# Redesigning a nanobody against a DUF3194 domain-containing protein

The target is the DUF3194 domain-containing protein from Thermoprotei.

Target sequence: MKKKYVINLGINLNSLTETFLEELVIKVNEFIRRSIVSKINLGRDLEVNTSITVELSNSLTCDVLVELISSKPIPIEYEVIIDNIIDDAFKLLEDMLLEVSSNDSGSKH

Starting nanobody, numbered sequentially along the chain: QVQLVESGGGLVQAGGSLRLSCAASGSIRRAYMMGWYRQAPGKQRELVAAIFSRGSIGYADSVKGRFTLSRDNAKNTVYLQMNSLKPEDTAVYYCNVFAVGDYWGQGTQVTVSS

Predicted starting complex, target first:
Amino acid sequence: MKKKYVINLGINLNSLTETFLEELVIKVNEFIRRSIVSKINLGRDLEVNTSITVELSNSLTCDVLVELISSKPIPIEYEVIIDNIIDDAFKLLEDMLLEVSSNDSGSKH
Amino acid sequence: QVQLVESGGGLVQAGGSLRLSCAASGSIRRAYMMGWYRQAPGKQRELVAAIFSRGSIGYADSVKGRFTLSRDNAKNTVYLQMNSLKPEDTAVYYCNVFAVGDYWGQGTQVTVSS
Repeated sequence: MKKKYVINLGINLNSLTETFLEELVIKVNEFIRRSIVSKINLGRDLEVNTSITVELSNSLTCDVLVELISSKPIPIEYEVIIDNIIDDAFKLLEDMLLEVSSNDSGSKH
Repeated sequence: QVQLVESGGGLVQAGGSLRLSCAASGSIRRAYMMGWYRQAPGKQRELVAAIFSRGSIGYADSVKGRFTLSRDNAKNTVYLQMNSLKPEDTAVYYCNVFAVGDYWGQGTQVTVSS
């Protein structure tokens, strides 16, 4: 399954560092993988590959690819489960963006 | 800053029950996942149960039907009811809250004797 996030927040993109963008990728991937393990029976026969790409230019985008690979039929409900996991990962990404914007303001007394 | 306080661990005979609780102190704007992991001696930490912000719950296969996770949103508290305990359930149980920060408790020991 492949999904794309495009920023629709009114935050200052120029303040975002490369280190922070790396943290976004790590956190989004960690959430997705932990959520899959908790909701999907991986067993021996199901392999999960995840790919997360964050790009910053005049806008910020996050591309997420989740692949399920199995020798057995994959239950249809797993597609809905993964779709919802990715949507929640994008909400987490938005909360990270909002928090870093708020911390810049909060470092002033 | 968030601190997680686990309680309810202990020693119990096989077939018995325990109830773990985890209370979060401090402010968590949004918890995406809350739940329990466990680690037995010589093994890697593994998921036991997690509840998501939308209310869905996932369980490890080894505990399905025996363990029940619940949440009290008003108190920022999660509970793990553990029934029909087996010696294989012996581990340190860790509370986890996955938010913008990733918060872990210090762990509570559960020991199930035969």

The structures are computed models, and each stated effect on binding comes from a computational score of the interface, not from a laboratory measurement.

## Step 1: leucine for Tyr59, serine for Phe98, tyrosine for Ala99, glutamate for Gly101

Step 1 put leucine in place of Tyr59 in CDR2 and, in CDR3, serine in place of Phe98, tyrosine in place of Ala99 and glutamate in place of Gly101. The modelled interaction got much weaker, so the starting design remained the reference. There, the binder's Phe98 lay against the target's Lys27, Glu30, Phe31 and Arg34, and the backbone of Ala99 hydrogen-bonded to Lys27. Tyr59 and Gly101 made only slight contact. With the mutations, the model gave no reliable placement. Serine is probably too small and polar to replace Phe98 beside Phe31, but the four changes were not separated.

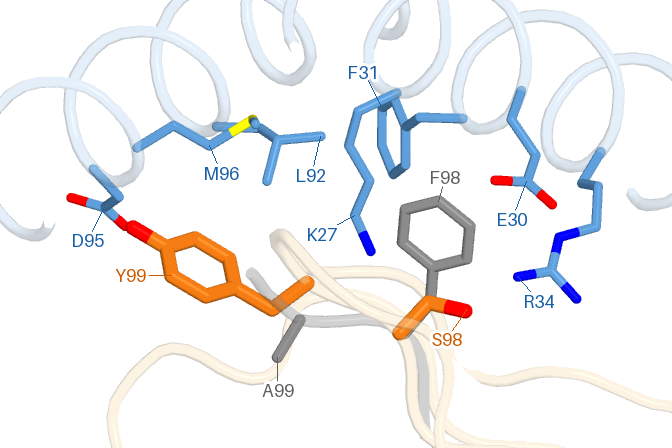
Serine for Phe98 and tyrosine for Ala99, laid onto the earlier pose: old side chains gray, new ones orange, and target residues including Lys27, Phe31 and Arg34 blue. In every panel, a dashed line is a polar contact in that particular model; the text counts only contacts that most of the models share.

## Step 2: glutamate for Arg30, glutamine for Phe52, leucine for Arg54, tyrosine for Ala99

Step 2 placed glutamate at Arg30 in CDR1, glutamine at Phe52 and leucine at Arg54 in CDR2, and tyrosine at Ala99 in CDR3. The modelled interaction became much weaker, and the reference stood. In it, Arg30 formed a salt bridge with the target's Asp95, Arg54 formed one with Asp88, and Phe52 packed against Ser35, Ser38 and Lys39. None of these contacts could be read with confidence afterwards. Losing two positive charges that faced target acids is a likely contributor, though the step cannot apportion the loss.

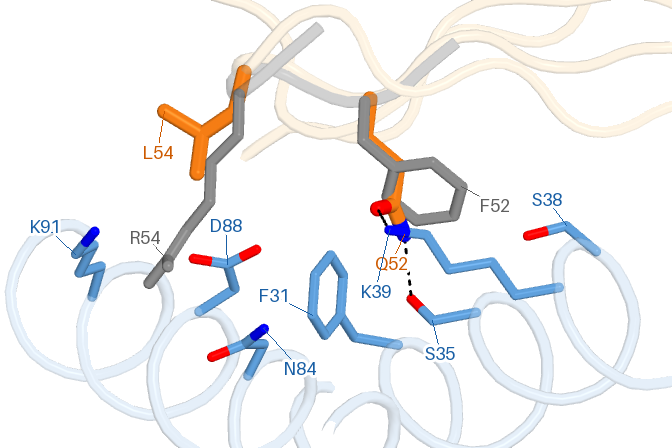
Glutamine for Phe52 and leucine for Arg54, near the target's Ser35, Ser38, Lys39 and Asp88.

## Step 3: arginine for Asp102

Step 3 made a single mutation, arginine in place of Asp102 in CDR3. It left the modelled interaction much weaker, and the reference was kept. Asp102 had formed a salt bridge with the target's Arg34, despite sitting close to the like-charged Glu30. The variant had no dependable pose. The simplest inference is charge: arginine cannot pair with Arg34 and would tend to repel it.

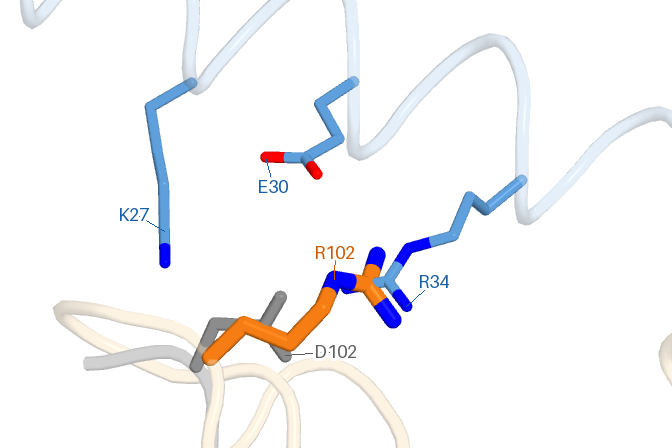
Arginine for Asp102, laid onto the earlier pose beside the target's Lys27, Glu30 and Arg34.

## Step 4: aspartate for Tyr32, aspartate for Ser53, alanine for Gly101, glutamate for Asp102

Step 4 combined aspartate in place of Tyr32 in CDR1, aspartate in place of Ser53 in CDR2, and alanine for Gly101 and glutamate for Asp102 in CDR3. The modelled interaction was essentially unchanged, and the reference was not replaced. Tyr32 had packed on the target's Phe31, Lys91 and Leu92, and its side chain had hydrogen-bonded to Asp95 and to the backbone of Lys91 and Leu92. Asp32 kept only the packing on Phe31 and Leu92, and now lay near like-charged Asp95. Glu102 preserved the salt bridge with Arg34, as its matching negative charge would suggest. Residue 53 had no steady target contact before or after, and residue 101 stayed at the margin. Nearby, Phe52 exchanged packing on Ser38 for packing on Phe31, while the backbones of Tyr59 and Ser38 formed a hydrogen bond. These shifts may have offset the losses at residue 32, but the contacts do not settle it.

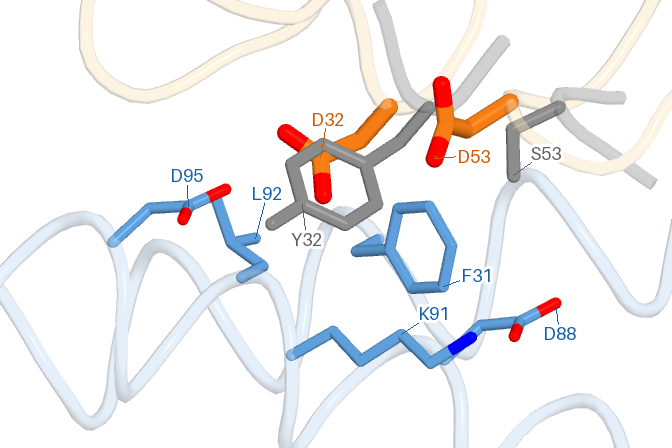
Aspartate for Tyr32 and for Ser53, with the target's Phe31, Lys91, Leu92 and Asp95.

## Step 5: glutamate for Phe98

Step 5 tested glutamate alone in place of Phe98 in CDR3. The modelled interaction was much weaker, and the reference remained. Phe98's packing across Lys27, Glu30, Phe31 and Arg34 gave way to a placement too uncertain to interpret. Glutamate offers no aromatic surface to Phe31 and brings a negative charge towards Glu30, which probably outweighed any attraction to the nearby basic residues.

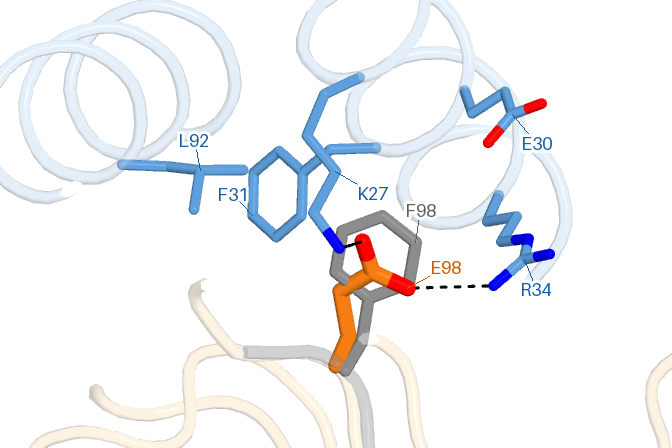
Glutamate for Phe98, with the target's Lys27, Glu30, Phe31 and Arg34.

## Step 6: asparagine for Asp102

Step 6 put asparagine in place of Asp102 in CDR3. Again the modelled interaction got much weaker, leaving the reference as it was. Asparagine is close to aspartate in size but uncharged, so it could not maintain the salt bridge with the target's Arg34. No trustworthy pose emerged. Because so little else changed, the result points to the negative charge itself as the feature that mattered.

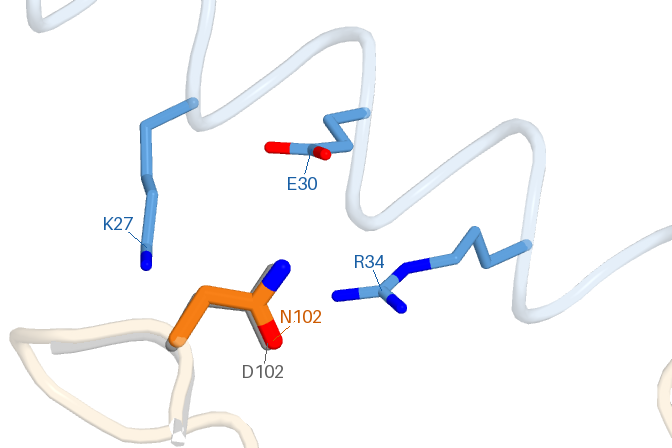
Asparagine for Asp102, laid onto the earlier pose beside the target's Lys27, Glu30 and Arg34.

## Step 7: isoleucine for Tyr32, leucine for Ala50, leucine for Gly58, phenylalanine for Tyr59

Step 7 replaced Tyr32 in CDR1 with isoleucine and, in CDR2, Ala50 and Gly58 with leucine and Tyr59 with phenylalanine. This made the modelled interaction much weaker, and the reference was retained. Residues 50, 58 and 59 had all sat at the edge of contact with the target's Ser38, while Tyr32 had combined packing with hydrogen bonds. Isoleucine cannot make side-chain hydrogen bonds, and the CDR2 changes added greasy bulk near a polar serine. Either could have contributed, but the pose was too unsure to tell.

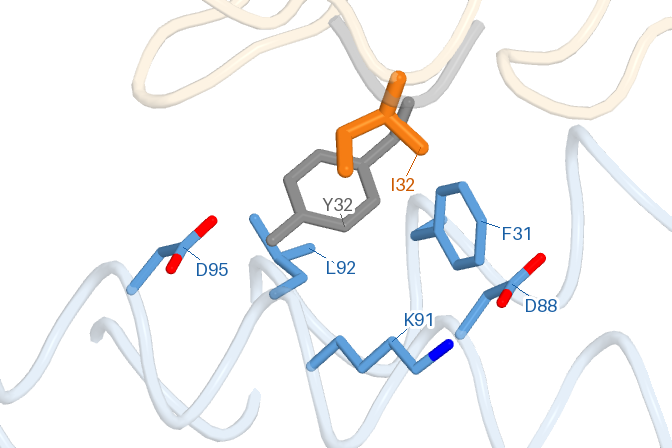
Isoleucine for Tyr32, laid onto the earlier pose near the target's Phe31, Lys91, Leu92 and Asp95.

## Step 8: tyrosine for Phe52, asparagine for Ser56, tryptophan for Gly58, glycine for Phe98

Step 8 introduced tyrosine for Phe52, asparagine for Ser56 and tryptophan for Gly58, all in CDR2, together with glycine for Phe98 in CDR3. The modelled interaction fell to much weaker, and the reference was unchanged. Before, Phe52 packed on Ser35, Ser38 and Lys39, Ser56 hydrogen-bonded to Lys39, and Phe98 covered Phe31 and its neighbors. The new contacts could not be assigned reliably. Glycine has no side chain with which to replace Phe98's packing, a plausible part of the loss, though not an isolated one.

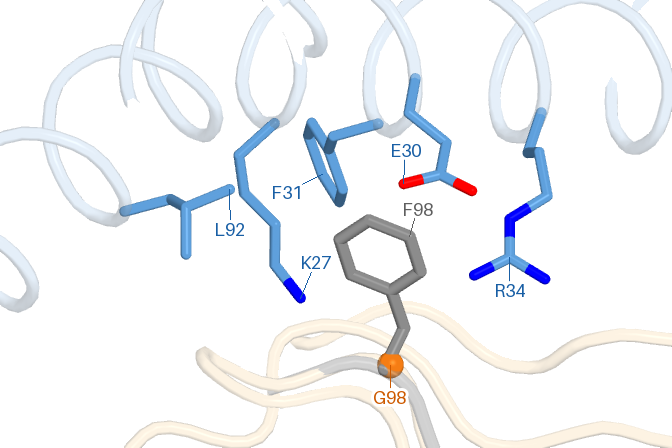
Glycine for Phe98, laid onto the earlier pose near the target's Lys27, Glu30, Phe31 and Arg34.

## Step 9: leucine for Phe98

Step 9 placed leucine alone at Phe98 in CDR3. The modelled interaction was weaker, though not drastically so, and the reference held. Leucine still packed on the target's Phe31 but gave up Lys27, Glu30 and Arg34. The binder's Tyr37 gained a hydrogen bond to Arg34, which evidently did not compensate. Leucine is greasy but smaller than phenylalanine and not aromatic, so it probably covered too little of this surface.

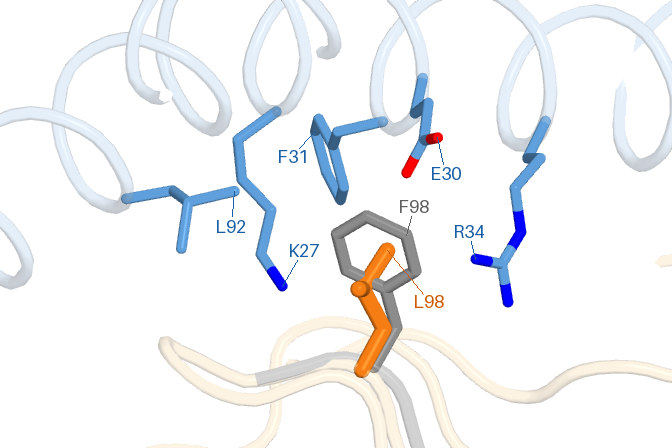
Leucine for Phe98, with the target's Lys27, Glu30, Phe31, Arg34 and Leu92.

## Step 10: serine for Tyr32, lysine for Gly58, arginine for Phe98, leucine for Val100

Step 10 joined serine for Tyr32 in CDR1 and lysine for Gly58 in CDR2 with arginine for Phe98 and leucine for Val100 in CDR3. The modelled interaction was much weaker, and the reference stayed in place. Val100 had packed on the target's Asp95, Met96 and Glu99, with its backbone hydrogen-bonded to Lys27. That pattern, like the packing of Tyr32 and Phe98, was lost to an uncertain pose. Arginine at residue 98 would bring positive charge near Lys27 and Arg34, a probable penalty within an unseparated group.

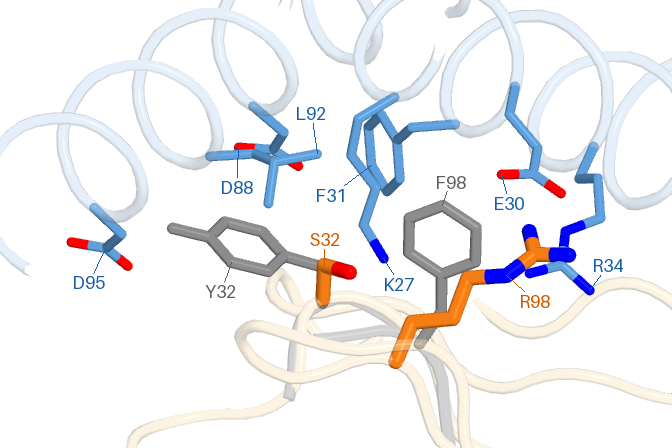
Arginine for Phe98 and serine for Tyr32, laid onto the earlier pose near the target's Lys27, Phe31, Arg34 and Asp95.

## Step 11: asparagine for Gly58

Step 11 put asparagine in place of Gly58 in CDR2. The modelled interaction got stronger, and this variant became the reference. Gly58 had only grazed the target's Ser38, whereas Asn58 packed on Ser38 and Lys39. Elsewhere, Arg29 gained packing on Asp95 and Arg54 on Asn84, while Leu47 lost its contact with Val37. A modest polar side chain probably suited this polar edge, where glycine had offered none.

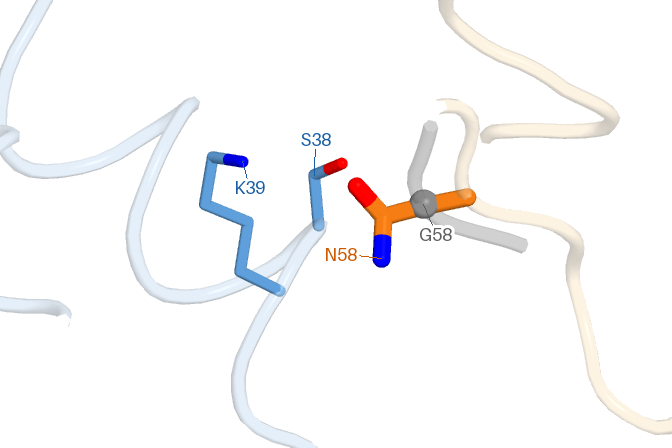
Asparagine for Gly58, with the target's Ser38 and Lys39.

## Step 12: histidine for Tyr32

Step 12 placed histidine at Tyr32 in CDR1. The modelled interaction was stronger, and histidine was carried forward alongside Asn58. His32 kept the packing on the target's Phe31, Lys91 and Leu92 and the side-chain hydrogen bond to Asp95, but lost the bonds to the backbone of Lys91 and Leu92. The contact list therefore does not explain the gain. Histidine's smaller aromatic, polar ring may simply fit better here.

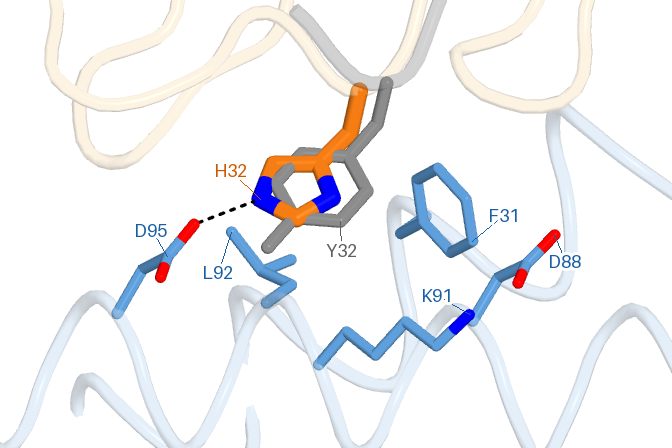
Histidine for Tyr32, with the target's Phe31, Lys91, Leu92 and Asp95.

## Step 13: leucine for Phe98 with Asn58 and His32 present

Step 13 tested leucine for Phe98 in the updated reference. The modelled interaction was weaker, and phenylalanine was retained. Leu98 packed only on the target's Phe31, losing Lys27, Glu30 and Arg34, while Tyr37 gained a hydrogen bond to Arg34. This matched the behavior in the earlier background, supporting the inference that the larger aromatic side chain matters here.

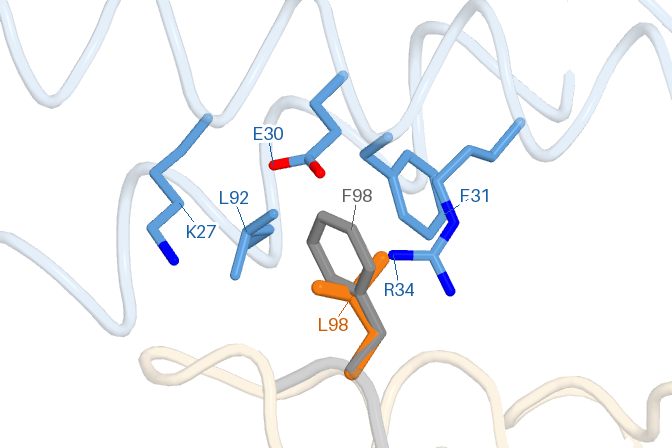
Leucine for Phe98 in the updated design, with the target's Lys27, Glu30, Phe31 and Arg34.

## Step 14: lysine for Arg29, tyrosine for His32, glycine for Ala99, phenylalanine for Val100

Step 14 changed Arg29 to lysine and His32 back to tyrosine in CDR1, and Ala99 to glycine and Val100 to phenylalanine in CDR3. The modelled interaction became much weaker, and the reference survived. Yet many contacts persisted. Lys29 traded packing on Asp95 for a salt bridge with Glu99, Tyr32 still bonded to Asp95 but no longer packed on Lys91, and residues 99 and 100 kept their listed contacts. Undoing the histidine mutation may have cost something, but the size of the drop is not explained by these contacts.

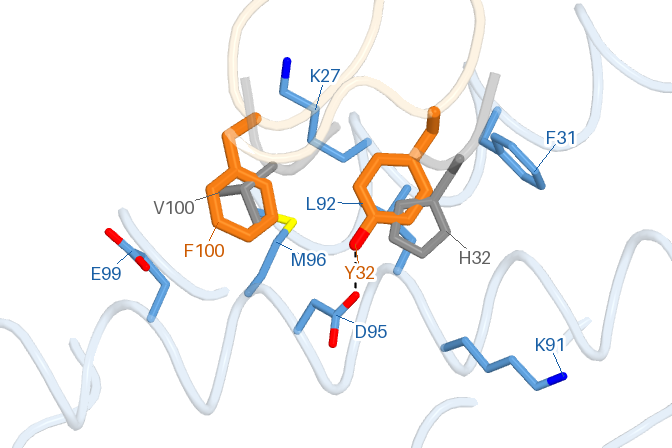
Phenylalanine for Val100 and tyrosine for His32, with the target's Lys27, Phe31, Asp95, Met96 and Glu99.

## Step 15: tyrosine for Phe52, asparagine for Arg54, glutamate for Ser56, leucine for Phe98

Step 15 put tyrosine at Phe52, asparagine at Arg54 and glutamate at Ser56 in CDR2, plus leucine at Phe98 in CDR3. The modelled interaction was much weaker, and the reference was kept. Tyr52 hydrogen-bonded to the target's Ser38 and packed on Phe31 and Lys39, and Glu56 formed a salt bridge with Lys39. Against that, Asn54 lost all steady contact, including the salt bridge with Asp88, Leu98 kept only Phe31, and Asn58 lost its hydrogen bond to Lys39. The gains apparently did not repay the lost charge pairing and packing.

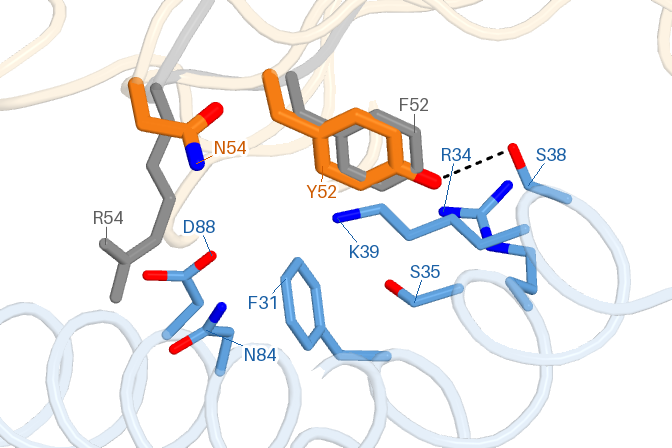
Tyrosine for Phe52 and asparagine for Arg54, with the target's Phe31, Ser38, Lys39 and Asp88.

## Step 16: glycine for Ala99

Step 16 replaced Ala99 in CDR3 with glycine. The modelled interaction was about the same, and the reference did not change. The backbone hydrogen bond from residue 99 to the target's Lys27 persisted, and Arg29 lost its packing on Asp95. Since the listed contact belongs to the backbone, removing alanine's small side chain plausibly mattered little.

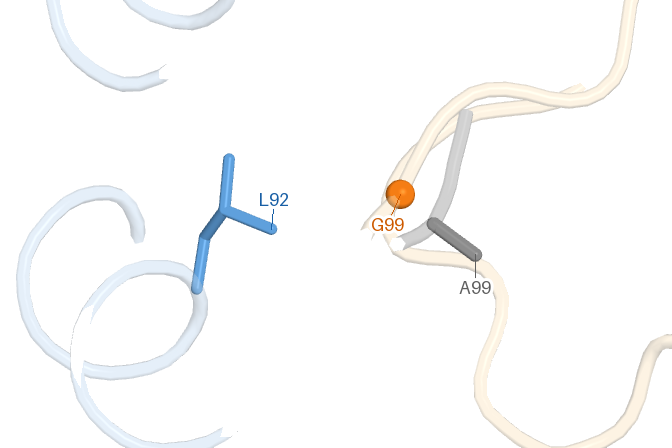
Glycine for Ala99, with the target's Leu92.

## Step 17: tyrosine for Gly101

Step 17 placed tyrosine at Gly101 in CDR3. The modelled interaction was roughly level with the reference, which was retained. Glycine had grazed the target's Lys27; Tyr101 reached Lys27, Glu99 and Asn103, but only lightly. The added size seems to have brought more neighbors within range without firm contacts.

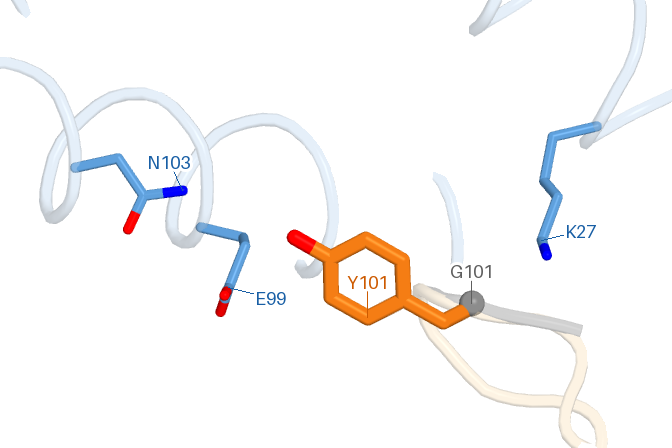
Tyrosine for Gly101, with the target's Lys27, Glu99 and Asn103.

## Step 18: glycine for Arg29, tyrosine for Phe52, glutamine for Asn96, leucine for Phe98

Step 18 combined glycine for Arg29 in CDR1, tyrosine for Phe52 in CDR2, and glutamine for Asn96 and leucine for Phe98 in CDR3. The modelled interaction was much weaker, so the reference remained. In it, Asn96 hydrogen-bonded to the target's Arg34, next to Phe98's packing, and Arg29 packed on Asp95. The variant's pose was too uncertain to show what replaced them. Leucine at residue 98 probably contributed, given its cost when tested alone; the other shares are unknown.

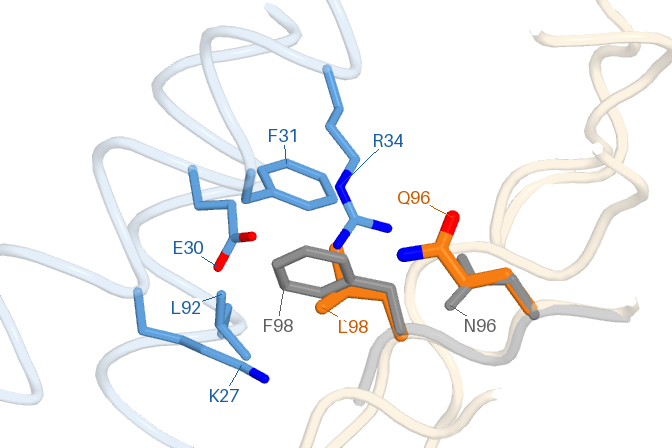
Leucine for Phe98 and glutamine for Asn96, laid onto the earlier pose near the target's Lys27, Glu30, Phe31 and Arg34.

## Step 19: isoleucine for Met33, alanine for Ser53, glycine for Ala99, tyrosine for Gly101

Step 19 brought together isoleucine for Met33 in CDR1, alanine for Ser53 in CDR2, and glycine for Ala99 and tyrosine for Gly101 in CDR3. The modelled interaction got stronger, and all four mutations entered the reference. Met33 had packed on the target's Arg34; Ile33 packed on both Phe31 and Arg34. Tyr101 now packed on and hydrogen-bonded to Glu99, while Gly99 kept its backbone bond to Lys27. Residue 53 still had no steady contact, and Arg29 lost its packing on Asp95. Glycine at 99 and tyrosine at 101 had each been neutral alone, so the gain may lie in the other mutations or in the combination.

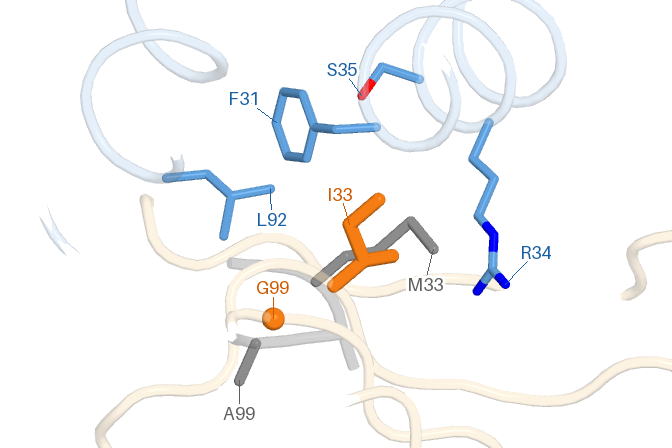
Isoleucine for Met33 and glycine for Ala99, with the target's Phe31, Arg34, Ser35 and Leu92.

## The best design and what this target wants

The step 19 variant was the best overall, with a much stronger modelled interaction than the starting design. It carried His32, Ile33, Ala53, Asn58, Gly99 and Tyr101.

Final nanobody sequence: QVQLVESGGGLVQAGGSLRLSCAASGSIRRAHIMGWYRQAPGKQRELVAAIFARGSINYADSVKGRFTLSRDNAKNTVYLQMNSLKPEDTAVYYCNVFGVYDYWGQGTQVTVSS

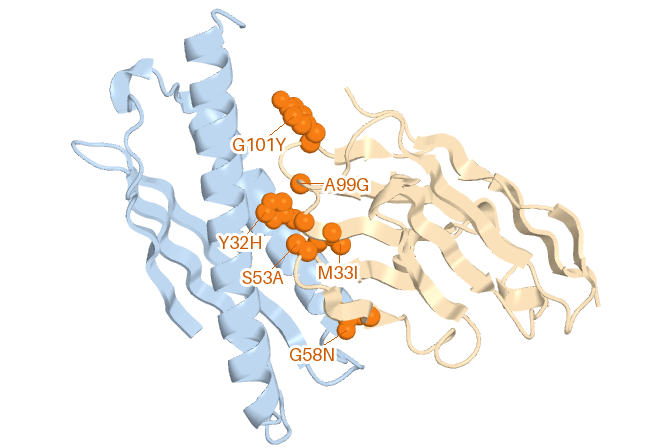
The whole final complex, with the target pale blue, the binder pale orange and the side chains changed from the start shown as orange spheres.

The predictions favor a large aromatic side chain at binder residue 98, set against the target's Phe31, Lys27, Glu30 and Arg34. Leucine there was weaker on its own in two backgrounds, glutamate was much weaker, and serine, glycine and arginine appeared only in groups that failed badly in the model. Residue 102 should carry a negative charge to pair with Arg34: asparagine and arginine each cost a great deal, while glutamate kept the salt bridge in a neutral group.

At residue 32, histidine is the best-supported choice, facing Phe31, Lys91, Leu92 and Asp95. Asparagine at 58 suits the polar edge at Ser38 and Lys39; leucine, tryptophan and lysine appeared there only in much weaker groups. Arg54, opposite Asp88, and Phe52, beside Ser35, Ser38 and Lys39, are best left alone, although their replacements were never tested singly.

Residue 99 chiefly offers its backbone to Lys27 and tolerates glycine. Tyrosine at 101 can reach Glu99, and isoleucine at 33 can pack on Phe31 and Arg34, but their benefit was seen only in combination. Above all, the predictions advise against removing the aromatic at 98 or the negative charge at 102.